# Shaping a minibinder against NapF

The target is the ferredoxin-type protein NapF from Escherichia coli O157:H7.

Target sequence: MKIDASRRGILTGRWRKASNGIRPPWSGDESHFLTHCTRCDACINACENNILQRGAGGYPSVNFKNNECSFCYACAQACPESLFSPRHTRAWDLQFTIGDACLAYQSVECRRCQDSCEPMAIIFRPTLSGIYQPQLNSQLCNGCGACAASCPVSAITAEYLHAH

Starting binder: DFAELLRRQGNGFLLRLAERIERRARRDPEAGRELARRLERIKDRYDTEELERAFDRWMRDLERRLRQ

This is the structural model for those sequences.
């Protein structure tokens, strides 16, 4: 039984998370998924919003550039190896970071990330200079990626919240 | 209509939001209604009279569909 042992973060190191990208939602333990995935593209082809692509090593990877996850579960249903966790479980623990290119940091009016965020995880707060800037509450975030997809300057990036 | 007006104005962001709300509403009508109400406030950042009339028609059509 090799479930979970290789996913236990300490053994995977920082280079694995940087090089592998983000698995589809409900992929569970990274090492277990990568070990058993046959790279058949079934999950990629099933994604209704076309956010899944072939990434490093031929494994499915998420790209939020143009669209978000609708949590439709189609990728999990399509997997012939049944690698995905049940729909009622948490899809991801993703962290989104709003980078320096953000228009609000340049004093340009923009609320697209807040306006696109269904769980209302993004609020705008005044700074010491009085300019309002976005803050993202990871505890409220569902990982859908709509904020990244809606950003006109691509300032928002995603990674796993717990880098294992 | 609302979608066509948004395309003419180059407002791809609002167009995508409206399309997301319609998809969400098919799976969960109450969530769709809540998101549509939020869209009403959001559109004010981008609003013109033409958009206002088109939004009102779209909202009434969505509500009609959700009651069925």
């Amino acid at each position: 039984m090799k479930i979970d042992a290789s996913r236990r973060g300490i053994l995977t190191g920082r280079w694995r998370k940087a090089s592998n990208g983000i698995r589809p939602p409900w992929s569970g333990d990274e090492s277990h998924f990568l070990t058993h995935c046959t790279r058949c593209d079934a999950c990629i082809n099933a994604c209704e919003n076309n956010i899944l692509q072939r990434g490093a090593g031929g494994y499915p990877s998420v790209n939020f550039k143009n669209n978000e996850c609708s949590f439709c579960y189609a990728c999990a249903q399509a997997c012939p190896e049944s690698l995905f966790s049940p729909r009622h479980t948490r899809a991801w623990d993703l962290q989104f970071t709003i980078g320096d290119a953000c228009l609000a940091y340049q004093s340009v009016e923009c609320r697209r990330c807040q306006d696109s965020c269904e769980p209302m995880a993004i609020i705008f707060r005044p700074t010491l200079s009085g300019i309002y800037q976005p803050q993202l509450n990871s505890q409220l975030c569902n990982g859908c990626g709509a904020c990244a997809a809606s950003c006109p300057v691509s300032a928002i990036t995603a990674e796993y919240l717990h880098a294992h | 209509d609302f979608a066509e007006l948004l395309r003419r104005q180059g407002n791809g962001f609002l167009l995508r939001l409206a399309e997301r709300i319609e998809r969400r509403a098919r799976r969960d009508p109450e969530a769709g209604r809540e998101l549509a109400r939020r869209l009403e406030r959001i559109k004010d950042r981008y609003d013109t009279e033409e958009l206002e009339r088109a939004f009102d028609r779209w909202m009434r059509d969505l509500e009609r569909r959700l009651r069925q």

All structures and outcomes described here are computed predictions, and none comes from an experiment.

## The face formed by helices 2 and 3

What happens when the binder takes F13W and E19L in helix 2, E40Y in helix 3 and E52L in helix 4?

Result: Predicted affinity is about the same, so the starting design remains the incumbent, the best design so far. Binder F13 lies against target R112, D115, S116 and S150, and the larger tryptophan keeps all but S116. The other replaced positions make no lasting target contact. Elsewhere, binder Y46 gains packing with target D115, while binder L17, R20 and R23 give up contacts with target S116 or E68.

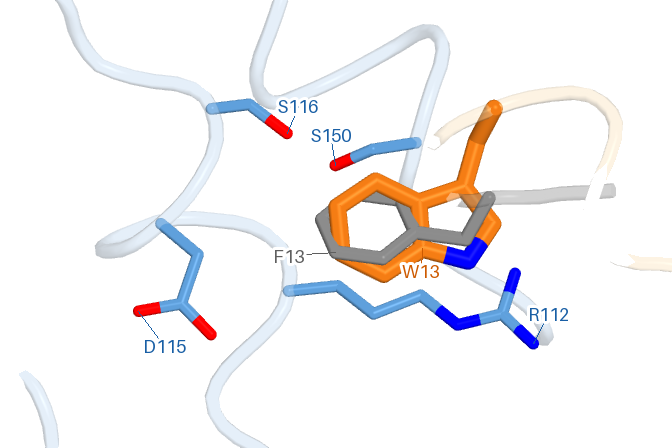
F13W beside target R112, D115, S116 and S150, with the old side chain gray, the new one orange and target residues blue. Throughout, dashed lines are the polar contacts of just the one model drawn; the description keeps to bonds found in a majority of the models.

How does the binder fare with F13H, R23L and R24H in helix 2, plus R38L in helix 3?

Result: Predicted affinity is far lower, and the variant has no reliable placement on NapF. In the incumbent, R23 and R24 form salt bridges with target E68 and E118 respectively, and R38 hydrogen-bonds to the target backbone at C117 and E118. Removing these positive charges from an acidic site is probably costly, though the more polar ring at position 13 may contribute.

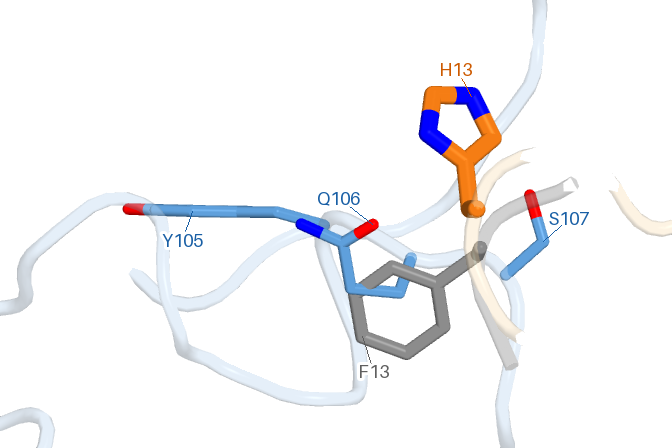
F13H with target Y105, Q106 and S107, the old binder overlaid on the new pose.

What if F13W comes with R16F in helix 2, and I42K and Y46H in helix 3?

Result: There is little change in predicted affinity. The binder shifts, and its W13 adds a hydrogen bond to target D115. Its K42 keeps the isoleucine's packing on that aspartate and adds a salt bridge, but H46 loses the tyrosine's hydrogen bond to it. Binder F16 also lacks the arginine's glancing contacts with target N66, A149 and S150. Gains and losses may cancel, and the incumbent stays.

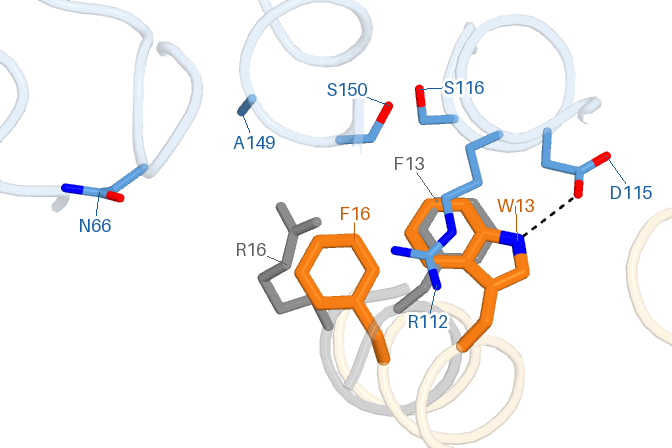
F13W and R16F among target N66, R112, D115, S116, A149 and S150.

Where does F13E lead when combined with L35Y, R38Y and R45H in helix 3?

Result: The variant has much lower predicted affinity and no dependable pose. In the old arrangement, binder E13 would sit near target D115, where like charges could repel. The variant also gives up R45, which pairs with that aspartate, and L35 and R38, which rest against target E118. Any of these could matter.

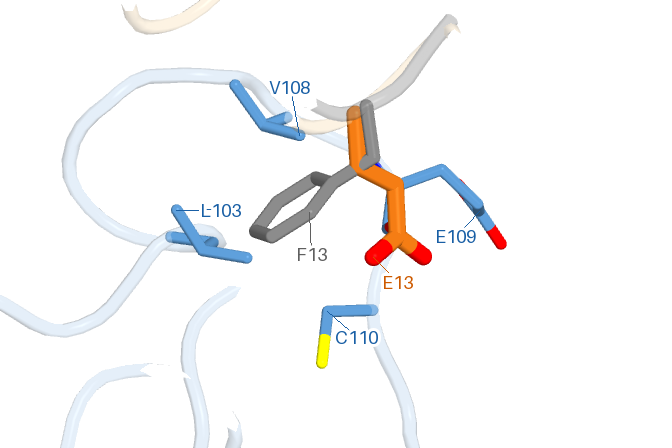
F13E with target L103, V108, E109 and C110, the old binder superimposed on the new pose.

## Helix 2 and its surroundings

What follows from Q9R in helix 1, G12P in helix 2, D47S in a loop and D61E in helix 4?

Result: Predicted affinity drops sharply, and no convincing complex emerges. None of the original residues holds a steady target contact, so direct contacts do not explain it. Proline lacks a backbone amide hydrogen and might disturb the binder's helix next to F13, but this variant cannot establish that.

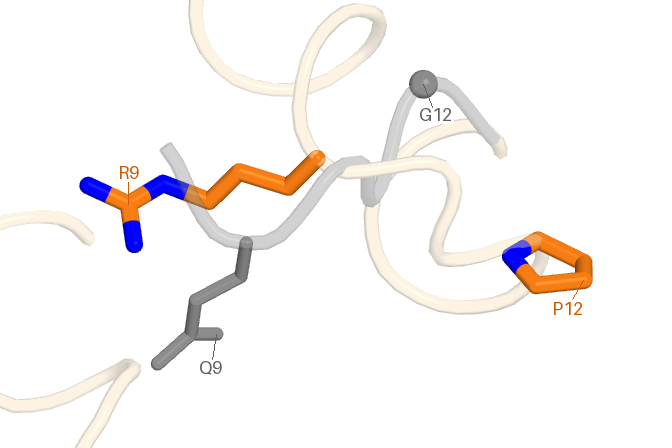
Q9R and G12P, the old binder overlaid on the new pose, with no target residue close enough to draw.

How about F13H with only A18V, also in helix 2, for company?

Result: Far lower affinity is predicted, with the binder's position uncertain. Binder A18 has no regular target partner, whereas F13 nestles among target R112, D115, S116 and S150. The smaller, more polar histidine may fill that patch poorly, although valine could also unsettle the helix.

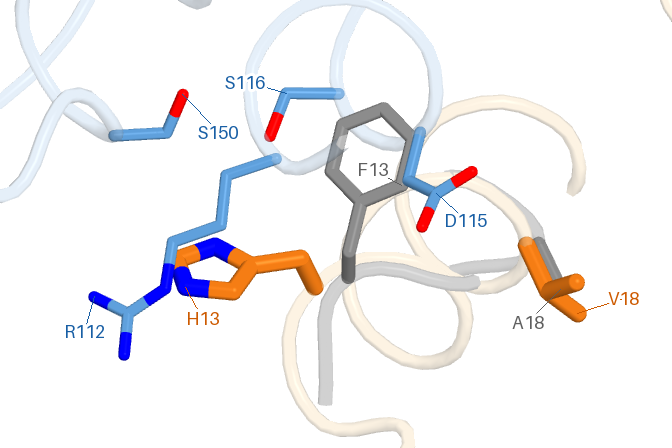
F13H and A18V with target R112, D115, S116 and S150, the old binder overlaid on the new pose.

What do R20N and R23Y, about a turn apart on helix 2, do together?

Result: They leave predicted affinity much lower and the pose unresolved. Both binder arginines form salt bridges with target E68, and R20 also hydrogen-bonds to the backbone of target S116. Asparagine and tyrosine can donate hydrogen bonds but carry no positive charge, which suggests that charge pairing matters here.

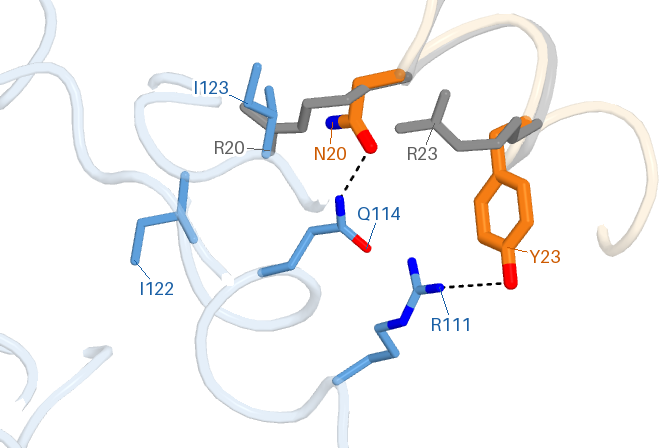
R20N and R23Y with target R111, Q114, I122 and I123, the old binder laid over the new pose.

## The side facing target residues 115 to 118

What should we expect of L17N and R20Y in helix 2, with I42Y and R45Y in helix 3?

Result: Predicted affinity falls far below the incumbent's, and the new contacts cannot be read reliably. Originally, binder L17 and R20 meet target S116, while I42 and R45 meet target D115. The variant alters both helices' hold on this stretch, and tyrosines seem unable to stand in for the flexible, charged arginines.

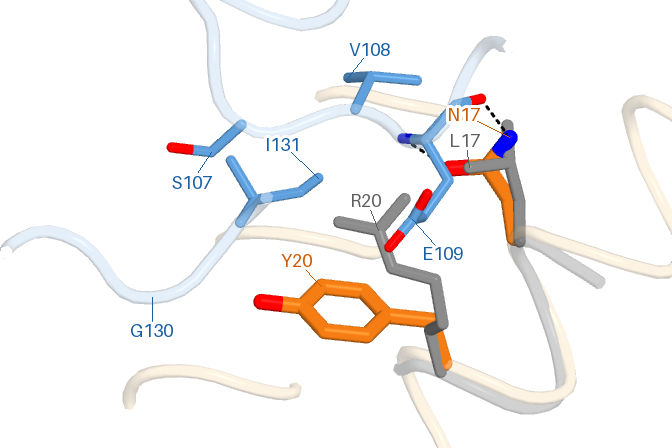
R20Y and L17N with target S107, V108, E109, G130 and I131, the old binder overlaid on the new pose.

And if the replacements all lie along helix 2, as F13Q, R16Q, L17N and R20I do?

Result: Again predicted affinity is far lower, with no trustworthy placement. Polar amides replace the binder's F13 and L17, the nonpolar residues covering target S116, and isoleucine cannot reproduce the salt bridge from binder R20 to target E68. Both packing and charge pairing probably suffer.

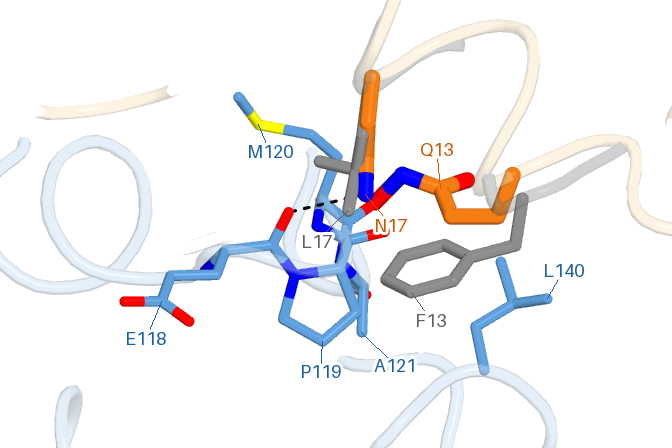
F13Q and L17N with target E118, P119, M120, A121 and L140, the old binder superimposed on the new pose.

What comes of R24S in helix 2, with L35T, R38L and I42T in helix 3?

Result: This variant is much lower in predicted affinity and finds no clear binding position. The incumbent's R24, L35 and R38 surround target E118, supplying a salt bridge, packing and backbone hydrogen bonding, while its I42 touches target D115. Smaller, uncharged side chains plausibly dismantle that arrangement.

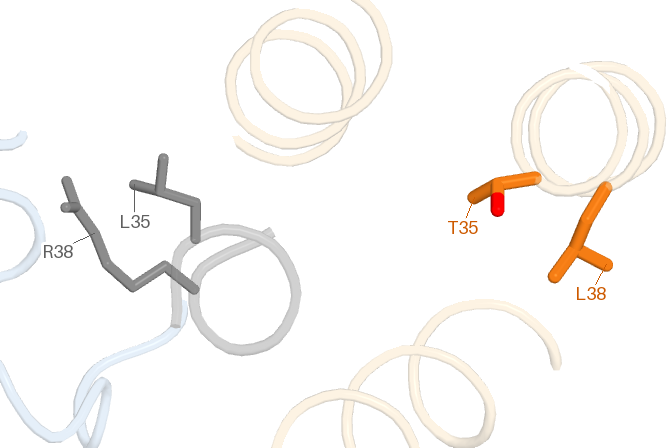
R38L and L35T, the old binder overlaid on the new pose, with no target residue in drawing range.

## Helix 4 and the contact helices

What is the effect of E52Q and E63R, both in helix 4?

Result: Predicted affinity is slightly higher, and this variant becomes the incumbent. Neither position engages the target steadily, before or after. A more positive binder might suit the acidic site, but no contact accounts for the small gain.

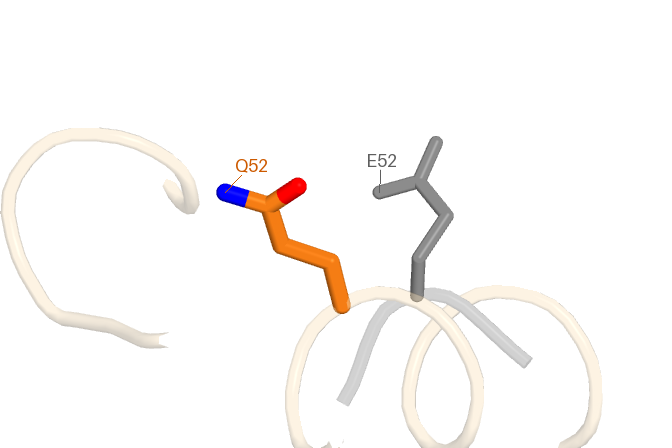
E52Q, with no target residue near enough to draw.

How does this incumbent respond to R16V and R27H in helix 2, with L35H and R38H in helix 3?

Result: Predicted affinity is lower. New contacts do appear: binder H27 hydrogen-bonds to target E48 and meets C72, which the arginine only grazed, and binder H35 adds a bond to the backbone of target D115. However, binder V16 loses light contact with target N66 and N67, and binder H38 keeps target M120 but loses E118. Binder R20 also trades its bond to target S116 for bonds to A146 and S150. The contacts gained appear to be worth less than those lost.

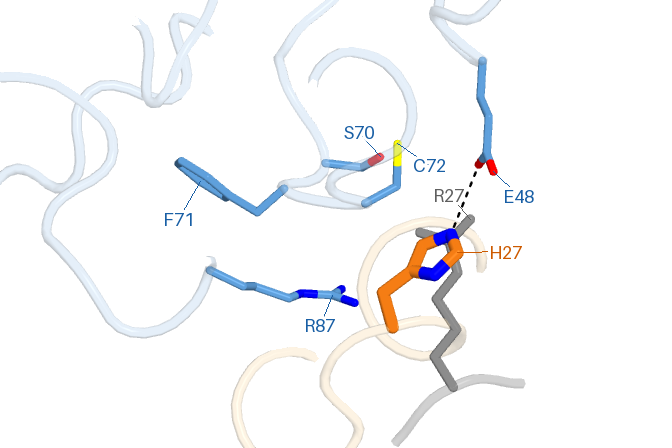
R27H among target E48, S70, F71, C72 and R87.

What about R20W and R27N in helix 2?

Result: Predicted affinity ends up far lower, without a credible pose. The incumbent's R27 only brushes target S70 and C72, whereas its R20 links target E68 to the S116 backbone. That makes R20W the likelier cause, since a bulky neutral ring cannot do both jobs.

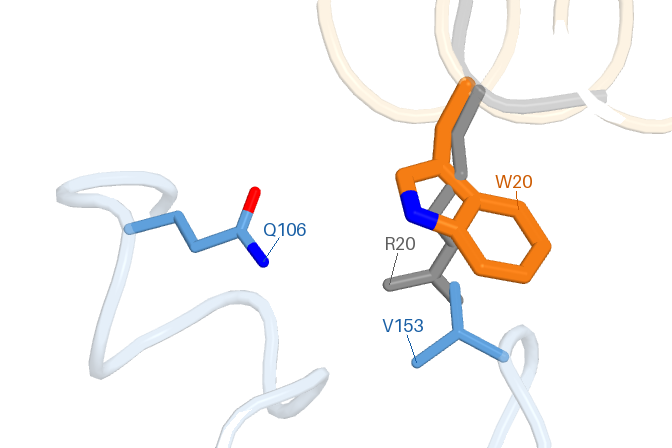
R20W with target Q106 and V153, the old binder laid over the new pose.

## The framework around the contact face

What happens when G12P in helix 2 and D61E in helix 4 are tried as a pair?

Result: The pair gives much lower predicted affinity and an ill-defined complex. Neither original residue has a lasting target contact. Since D61E merely lengthens an acidic side chain, a backbone effect of proline in this particular sequence is the more natural suspect.

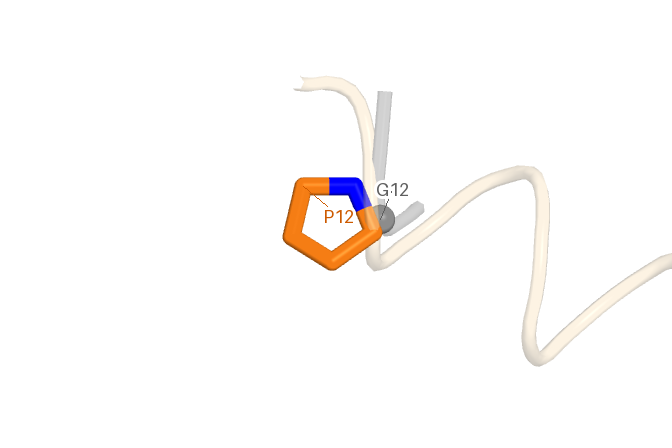
G12P, the old binder overlaid on the new pose, with no target residue close enough to show.

And when D61E instead joins E49R, A54E and R57E, all in helix 4?

Result: Predicted affinity is higher, and all four replacements pass into the incumbent. These positions still make no steady target contact, but binder R16 gains a salt bridge with target E68, so the effect may be indirect. The set makes the binder slightly less positive, which argues against a simple rule of adding positive charge.

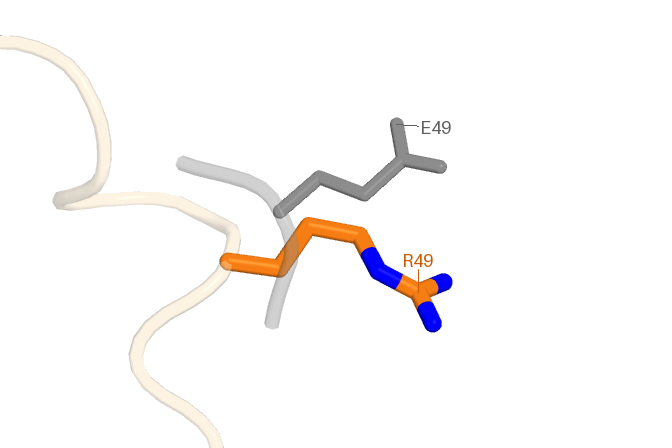
E49R, with no target residue in drawing range.

What do L5H in helix 1, I21V in helix 2, R33I in helix 3 and the loop replacement D47M bring?

Result: Predicted affinity is far higher, making this the new incumbent. None of these positions has a steady target partner in either form. Binder R23, however, leaves target E68 for a salt bridge with E48 and a hydrogen bond to N49. Binder R16 settles against target N67, while binder R20 loses packing on target E68. The framework may now present the arginines better, though no single replacement can be credited.

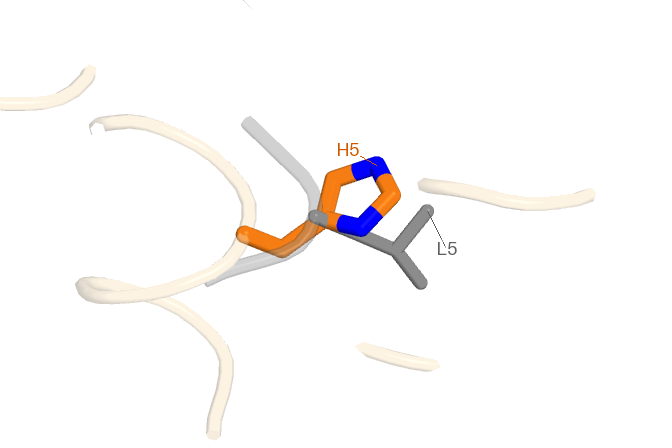
L5H, with no target residue near enough to show.

## The rim and the outer surface

How do R27N in helix 2 and L35R in helix 3 compare with the incumbent?

Result: Predicted affinity is essentially level, and neither replacement is kept. Binder N27 removes a positive charge near target R87. Binder R35 preserves the leucine's packing on target E118 and adds a salt bridge, and binder R20 pairs with that glutamate too. The loss of the bridge from binder R23 to target E48 may offset these gains.

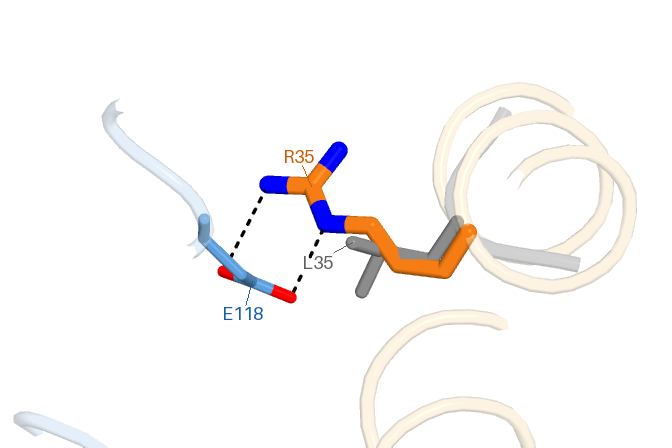
L35R beside target E118.

What follows from Q9E, G12P, R37E and Q52E, one in each helix?

Result: Predicted affinity holds about steady, and the incumbent stays. These positions lack lasting target contacts before and after, though binder R23 loses its salt bridge with target E48. Proline at binder position 12 is tolerated here, so any harm it does seems to depend on the surrounding sequence.

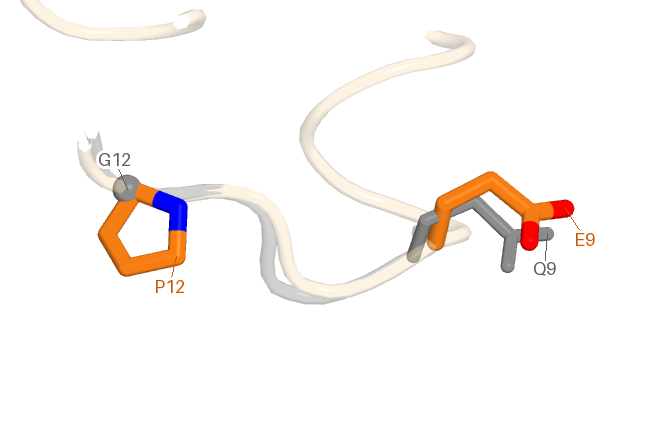
Q9E and G12P, with no target residue close enough to draw.

## The whole interface

The best design overall carries L5H, I21V, R33I, D47M, E49R, E52Q, A54E, R57E, D61E and E63R. Its predicted affinity is far higher than the starting design's, and its interface is modelled with confidence.

Final binder: DFAEHLRRQGNGFLLRLAERVERRARRDPEAGIELARRLERIKDRYMTRELQREFDEWMRELRRRLRQ

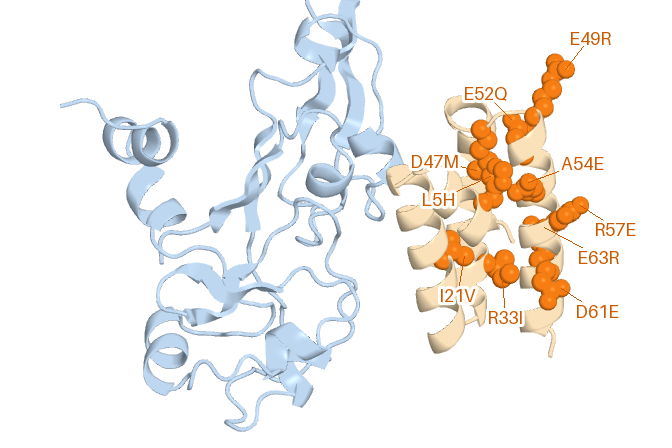
The final complex, with the target pale blue, the binder pale orange and side chains that differ from the start as orange spheres.

The predictions favor a large aromatic residue at binder position 13, against target R112 and S150. Phenylalanine serves and tryptophan is tolerated, while variants containing histidine, glutamate or glutamine there have much lower predicted affinity. Binder L17, L35 and I42 supply packing on target S116, E118 and D115 respectively, and long positive side chains also appear acceptable at 35 and 42.

Around this patch, the predictions favor arginines that reach target carboxylates and backbone oxygens. Binder R16 and R20 pair with target E68, binder R23 with target E48, and binder R24 with target E118. Binder R45 pairs with target D115, which also takes a hydrogen bond from binder Y46. The binder's R20 and R38 bond to the target backbone, and every variant replacing either has lower predicted affinity, although other replacements always accompany them.

The changes to avoid, on these predictions, are stripping arginines from this face and making its aromatic center polar, while proline at binder position 12 calls for caution. What they favor is keeping the contact side chains and varying the framework, since every replacement carried forward lies at a position with no steady target contact.